User: The target is bacterial L-rhamnose mutarotase: MQRYGMTLMLKDDDEIVERYKEYHRKAWPEVVSRLRENGIMEMRIYLLGRRMFMYMEAVDGFSPERDFPKLAQDSRYREWDELMRTHQERAPEAKPEDWWAPMEEVFDLSSQ

The starting nanobody, numbered sequentially along its chain, is: EVQLVESGGGLVQAGGSLRLSCVASGIDVGQSIMAWYRQPPGNERDWVATIDDIGPLYADSVKGRFTVSRDNAKNTLYLQMNSLEPEDTATYYCWDIRNFIWGQGTLVTVSS

Here is the predicted structure of the unmutated complex.
Amino acid sequence: MQRYGMTLMLKDDDEIVERYKEYHRKAWPEVVSRLRENGIMEMRIYLLGRRMFMYMEAVDGFSPERDFPKLAQDSRYREWDELMRTHQERAPEAKPEDWWAPMEEVFDLSSQ
Amino acid sequence: EVQLVESGGGLVQAGGSLRLSCVASGIDVGQSIMAWYRQPPGNERDWVATIDDIGPLYADSVKGRFTVSRDNAKNTLYLQMNSLEPEDTATYYCWDIRNFIWGQGTLVTVSS
Repeated sequence: MQRYGMTLMLKDDDEIVERYKEYHRKAWPEVVSRLRENGIMEMRIYLLGRRMFMYMEAVDGFSPERDFPKLAQDSRYREWDELMRTHQERAPEAKPEDWWAPMEEVFDLSSQ
Repeated sequence: EVQLVESGGGLVQAGGSLRLSCVASGIDVGQSIMAWYRQPPGNERDWVATIDDIGPLYADSVKGRFTVSRDNAKNTLYLQMNSLEPEDTATYYCWDIRNFIWGQGTLVTVSS
């Protein structure tokens, strides 16, 4: 099982933050299906103020560089992704080529 | 084939108003998630407003001054721009997030 943590910001606007949460209460079924088909087993997005943390679990052999681009081949997923981007800002920590900034895992209880 | 044609731009004095139109073909504006973007001279495109099933959302810089709306009978997206300021000077684009198609845009110039 592969585990990932990523961070991103929402725009500094309370209405945008609330709208973002509304979309995720009932995410589009097609988007949810494409995430699962791409080998993503769990995804949780947490929000503090306008800072987001995404935790994700994927099948063994999952590769972000190979497998995330496959999602972009689906037009309904692209539509969702573009809509989410209108609510988001690039993380200050992200490299110029990234939108979500990857995070380092610093502790795993199960490996203790 | 999807086409989006923006019009209604022009030269206006600060404090003035304009209404932009985006006539669509190949999609149903009333069932699409539509947006307005603008590109100031020498700068990147900036999000202005989005309209979807929940309602409109606005960038902070235009909130209270701009209003996005749709006329389903004419398959047209509108942007009513009031209390215009020189920093609103840009080429304005309408956007259907599903199709990734930009029109040629319509230039708005706000003079001081």

Reply: All structures and binding effects here come from computation rather than measurement.

User: What does the first trial, p.Pro56Arg in the nanobody's CDR2, do?

Reply: It is predicted to bind worse than the start, which remains the reference. Neither design has a reliable placement on the target, so contacts cannot explain the difference.

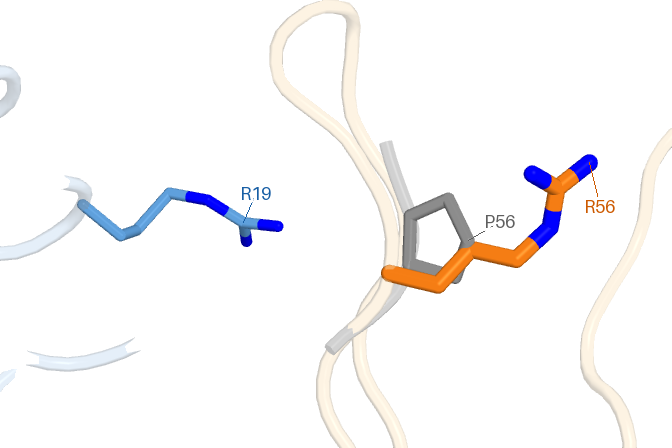
The p.Pro56Arg change with target Arg19, showing the old side chain in gray, the new in orange and target residues in blue. Here and below, any dashes link polar atoms that lie close in one sampled model; the discussion ignores those that don't recur across predictions.

User: And p.Pro56Lys?

Reply: This is also expected to hurt. A second long, positive side chain in place of the rigid proline leaves the binding position just as uncertain.

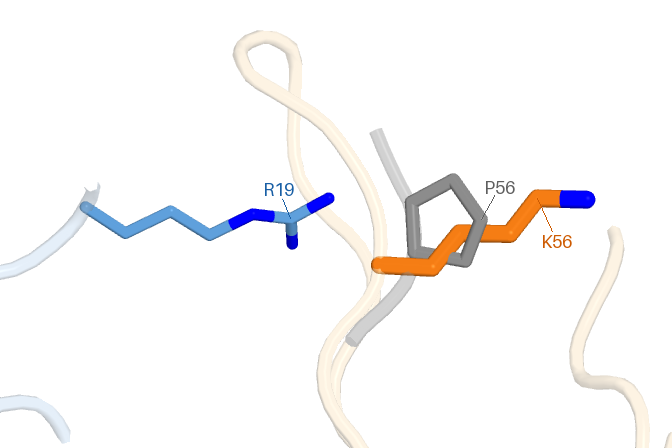
The p.Pro56Lys change with target Arg19.

User: What about p.Ile97Met in CDR3?

Reply: It is predicted to bind far better and becomes the reference. The complex now has a well-defined arrangement, with Met97 against the target's helical Glu82 and Leu83. Flexible, unbranched methionine probably fits this surface more easily than isoleucine.

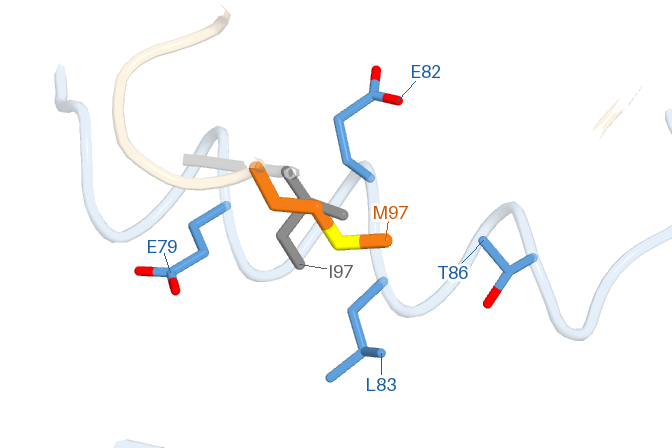
The p.Ile97Met change with target Glu79, Glu82, Leu83 and Thr86.

User: How does p.Ile54Leu/p.Met97Ala fare?

Reply: The pair is predicted to be very damaging. In the reference, CDR2's Ile54 rests on target Arg19 and Tyr23; the variant has no dependable placement. Alanine removes most of the Met97 side chain, but this trial alone cannot separate the changes.

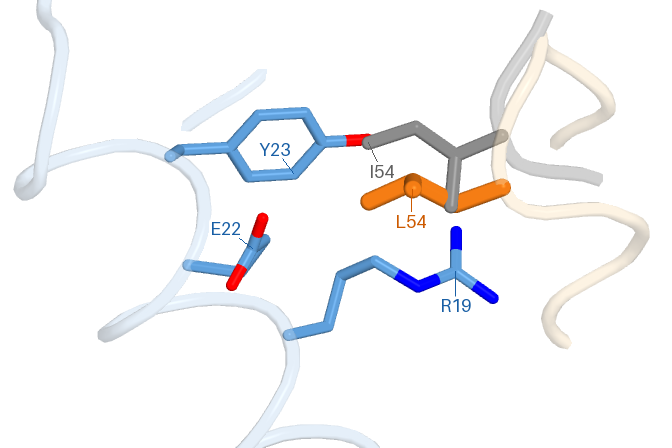
The p.Ile54Leu change with target Arg19, Glu22 and Tyr23.

User: And p.Ile54Leu alone?

Reply: It is predicted to be tolerated, with no clear gain, so the reference stands. Leucine covers the same target residues, and binder Asp52 gains a salt bridge to target Arg19. That points to Ala97 as the likely problem in the previous pair.

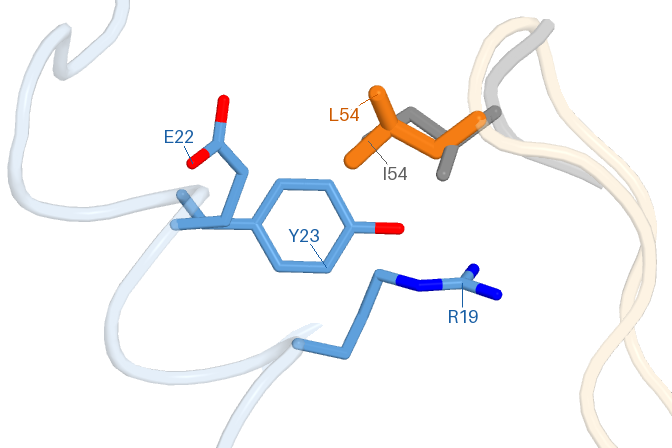
The p.Ile54Leu change with target Arg19, Glu22 and Tyr23.

User: What happens with p.Met97Ile/p.Arg98Asn in CDR3?

Reply: Predicted binding is much worse, and the placement becomes uncertain. The pair undoes the methionine change and removes Arg98, which lies against target Arg76 and forms a salt bridge with target Glu79. Either loss could matter.

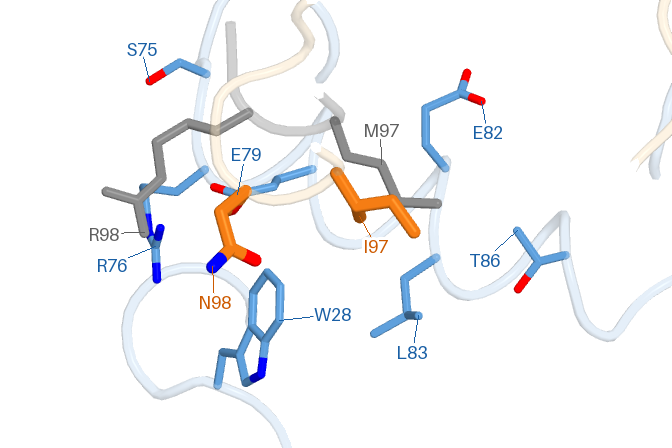
The p.Met97Ile/p.Arg98Asn changes with target Arg76, Glu79, Glu82 and Leu83.

User: Binder Arg98 sits near another positive charge, target Arg76. What does p.Arg98Glu do?

Reply: It is predicted to destabilize the complex severely. Glu98 still touches target Glu79, but like charges replace the salt bridge, and binder Ile33 loses its contact with Glu79. Pairing with that acid apparently matters more than avoiding Arg76.

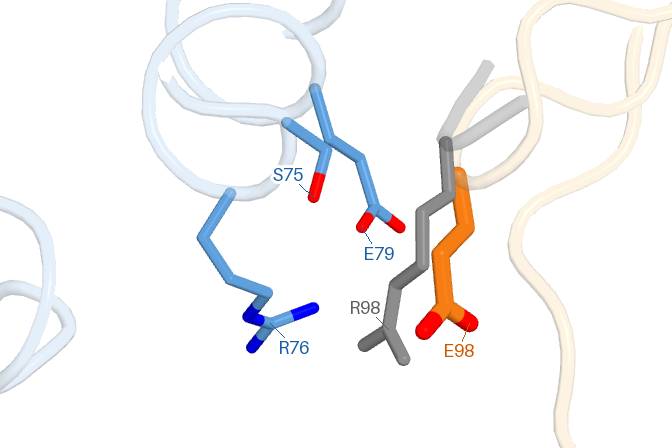
The p.Arg98Glu change with target Ser75, Arg76 and Glu79.

User: What about p.Ile54Lys?

Reply: This is predicted to be advantageous and joins Met97 in the reference. Lysine keeps the contacts with target Arg19 and Tyr23 and adds a salt bridge to Glu22. Its carbon chain seems to do isoleucine's job while its charged tip reaches a new partner.

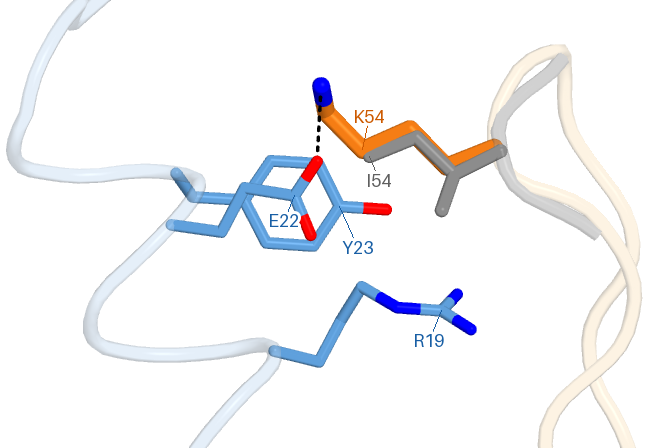
The p.Ile54Lys change with target Arg19, Glu22 and Tyr23.

User: And p.Asp52Gln/p.Leu57Lys, both in CDR2?

Reply: They are expected to hurt badly, leaving no reliable arrangement. In the reference, Asp52 hydrogen-bonds to target Tyr23, and Leu57 touches target Glu15, Arg19 and His87. Removing an acid and adding a base near Arg19 may be unfavorable, though neither change is isolated.

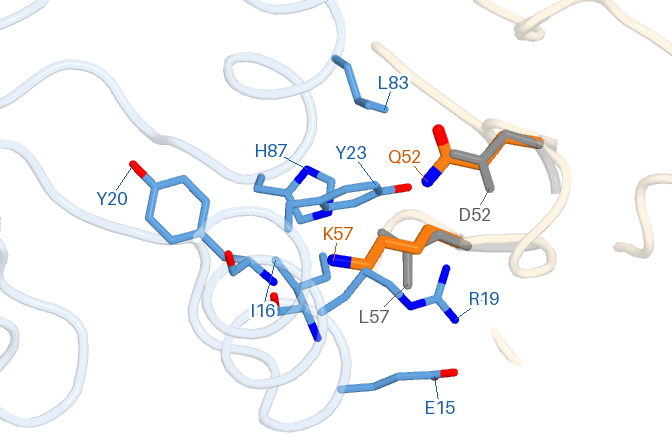
The p.Asp52Gln/p.Leu57Lys changes, overlaid on the reference pose, with target Glu15, Arg19, Tyr23 and His87.

User: How about p.Pro56Leu/p.Leu57Tyr?

Reply: This variant is predicted to bind far worse and cannot be placed with confidence. Binder Pro56 only grazes target Glu15 and Arg19, so lost contacts there explain little. Altered loop shape or tyrosine's bulk could be responsible.

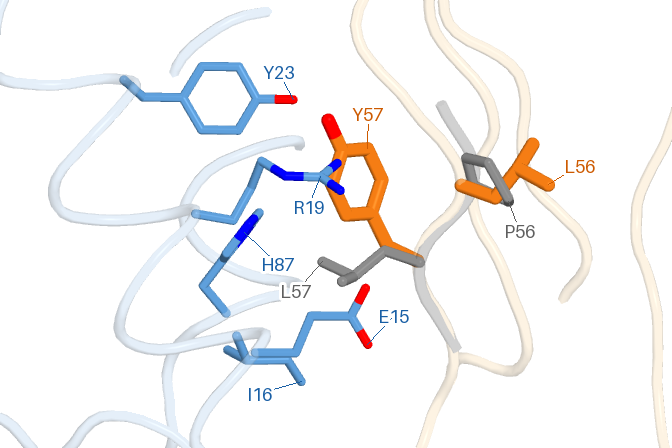
The p.Pro56Leu/p.Leu57Tyr changes, overlaid on the reference pose, with target Glu15, Arg19 and His87.

User: What does p.Lys54Ser do?

Reply: It is predicted to destabilize the complex. Serine still touches target Arg19 but loses Tyr23 and the Glu22 salt bridge, presumably because it is short and uncharged. New contacts from binder Tyr37 and Trp95 to target Glu82 do not appear to compensate.

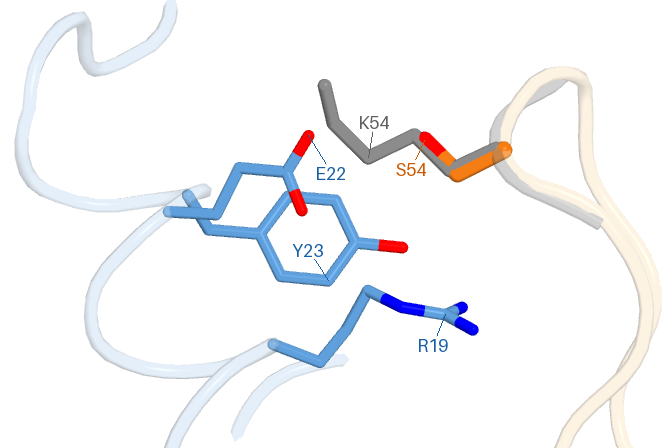
The p.Lys54Ser change with target Arg19, Glu22 and Tyr23.

User: And p.Ile33Trp/p.Gly55Asp, in CDR1 and CDR2?

Reply: Together they are predicted to be highly damaging, with no trustworthy placement. Binder Ile33 nestles against target Trp28, Glu79 and Leu83, where tryptophan may be too large. Binder Gly55 only brushes target Arg19, but replacing it could strain the loop.

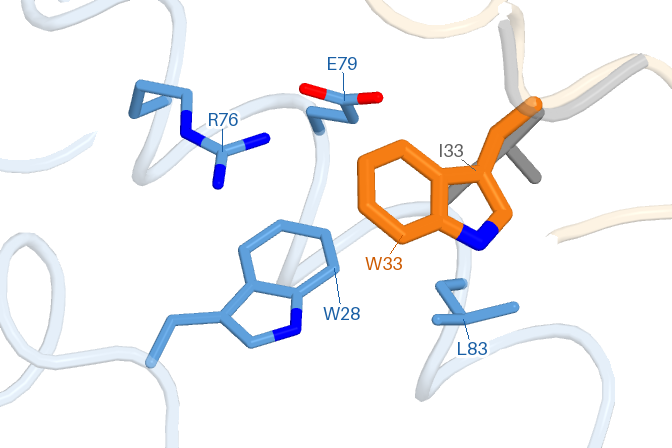
The p.Ile33Trp change, overlaid on the reference pose, with target Trp28, Glu79 and Leu83.

User: What about p.Leu57Tyr by itself?

Reply: Predicted binding is about the same, so the reference keeps leucine. Tyrosine retains target Arg19 and His87, trades Glu15 for Ile16 and hydrogen-bonds to Thr86, while binder Asp52 gains a salt bridge to Arg19. Since the ring fits, the earlier pair's loss probably involves Leu56.

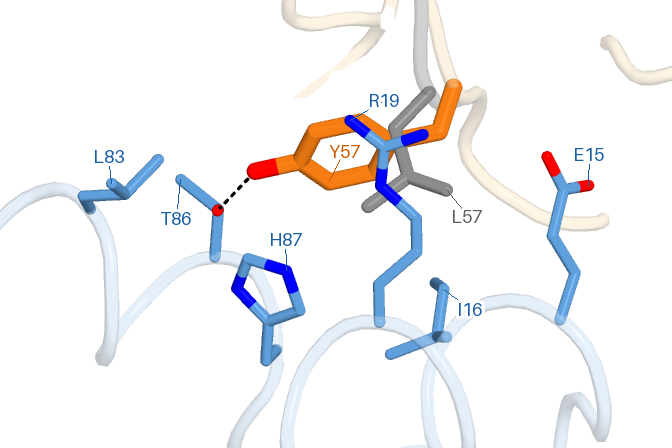
The p.Leu57Tyr change with target Ile16, Arg19, Thr86 and His87.

User: How does p.Thr50Phe/p.Leu57Phe in CDR2 fare?

Reply: It is expected to hurt greatly, and the binding position becomes unclear. Binder Thr50 lightly touches target Leu83 and Thr86, where phenylalanine might cause crowding. Position 57 accepts tyrosine, so Phe50 is the likelier cause, though it is not tested alone.

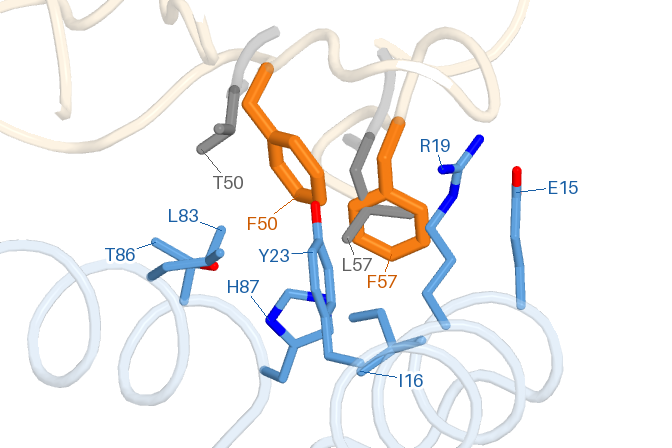
The p.Thr50Phe/p.Leu57Phe changes with target Arg19, Leu83, Thr86 and His87.

User: And p.Ser32His/p.Ile33Val in CDR1?

Reply: The pair is predicted to stabilize the complex and is carried into the reference. Val33 keeps isoleucine's three target partners and adds a backbone hydrogen bond to Glu79. His32 grazes that acid, whereas serine has no consistent contact.

Elsewhere, binder Met97 reaches target Glu79 and binder Pro56 gains a backbone hydrogen bond to target Arg19. Binder Trp47 and Leu57 lose target Lys11 and Arg19, respectively. The nanobody seems to settle differently, and neither change can take sole credit.

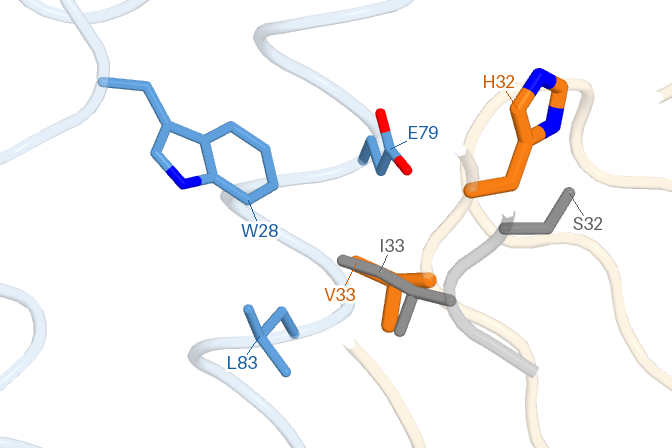
The p.Ser32His/p.Ile33Val changes with target Trp28, Glu79 and Leu83.

User: What does p.Arg98Asn do on its own?

Reply: It is predicted to bind much worse. Asparagine hydrogen-bonds to target Glu79 and makes a backbone hydrogen bond with Arg78, but loses the salt bridge and the contacts with Ser75 and Arg76. Binder Pro56 also loses its hydrogen bond. As with glutamate, the missing length and positive charge probably matter.

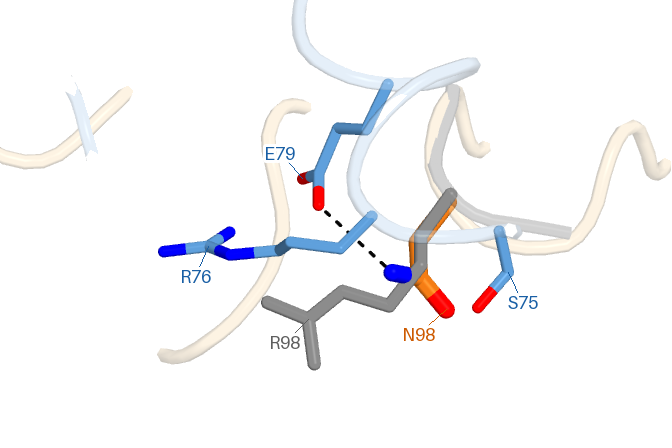
The p.Arg98Asn change with target Ser75, Arg76 and Glu79.

User: What about p.Asp52Gln/p.Pro56Asp?

Reply: These are predicted to be very damaging, leaving the placement unresolved. They replace the binder residues that hydrogen-bond to target Tyr23 and Arg19, and losing proline may loosen CDR2. Their separate effects are unknown.

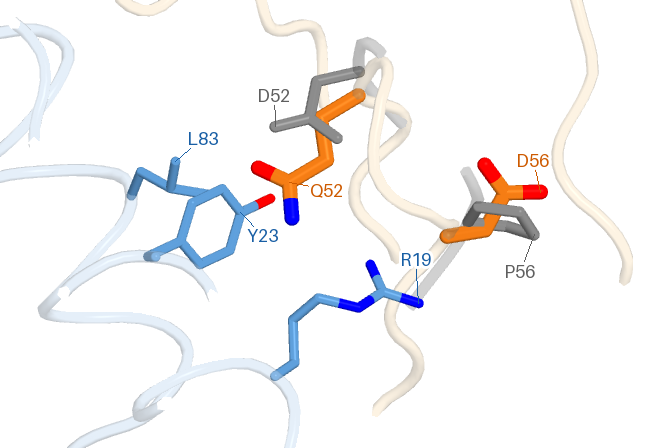
The p.Asp52Gln/p.Pro56Asp changes, overlaid on the reference pose, with target Arg19 and Tyr23.

User: And p.Arg98Asn/p.Phe100Trp?

Reply: A large destabilization is predicted, with no reliable arrangement. CDR3's Phe100 rests on target Glu82 in the reference. Asn98 alone is already expected to hurt badly, so tryptophan offers no rescue, but its own effect is unclear.

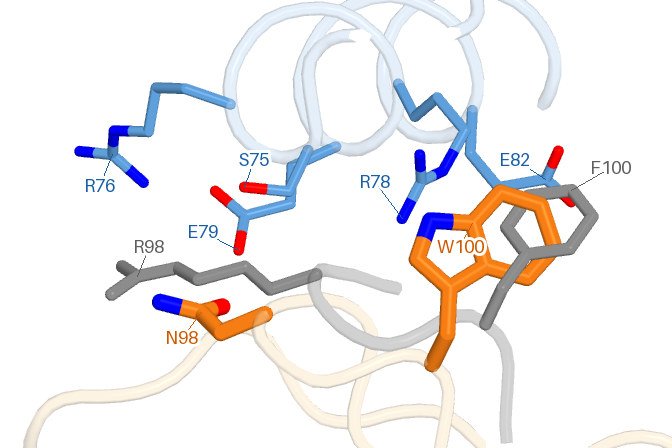
The p.Arg98Asn/p.Phe100Trp changes with target Arg76, Glu79 and Glu82.

User: Which design is best overall?

Reply: The one carrying p.Ser32His/p.Ile33Val/p.Ile54Lys/p.Ile97Met is predicted to bind far better than the start, with a confidently modelled interface: EVQLVESGGGLVQAGGSLRLSCVASGIDVGQHVMAWYRQPPGNERDWVATIDDKGPLYADSVKGRFTVSRDNAKNTLYLQMNSLEPEDTATYYCWDMRNFIWGQGTLVTVSS

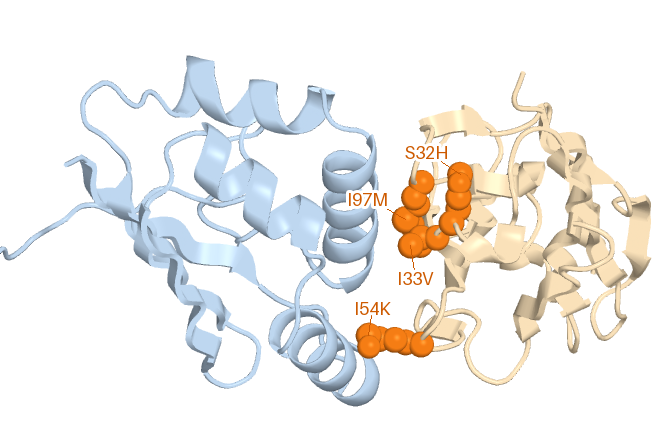
The final complex, with the target pale blue, the binder pale orange and side chains that differ from the start as orange spheres.

User: What does this target want from a binder?

Reply: The predictions favor covering two helical patches and pairing with their glutamates. Around target Glu79, Glu82 and Leu83, they favor flexible methionine at binder position 97 and long, positive arginine at 98. Compact valine at 33, alongside His32, also reaches target Trp28.

Around target Arg19, Glu22 and Tyr23, they favor lysine at 54, which supplies both packing and charge, with Asp52 and Pro56 retained. Position 57 accepts leucine or tyrosine. Binder Lys63 also forms salt bridges with target Asp13 and Glu15, though no trial tests it.

The predictions disfavor glutamate or asparagine at 98, serine at 54, isoleucine or probably alanine at 97, and positive residues at 56. Large rings at 33 or 50 and glutamine at 52 are also suspect, but that evidence comes only from paired changes.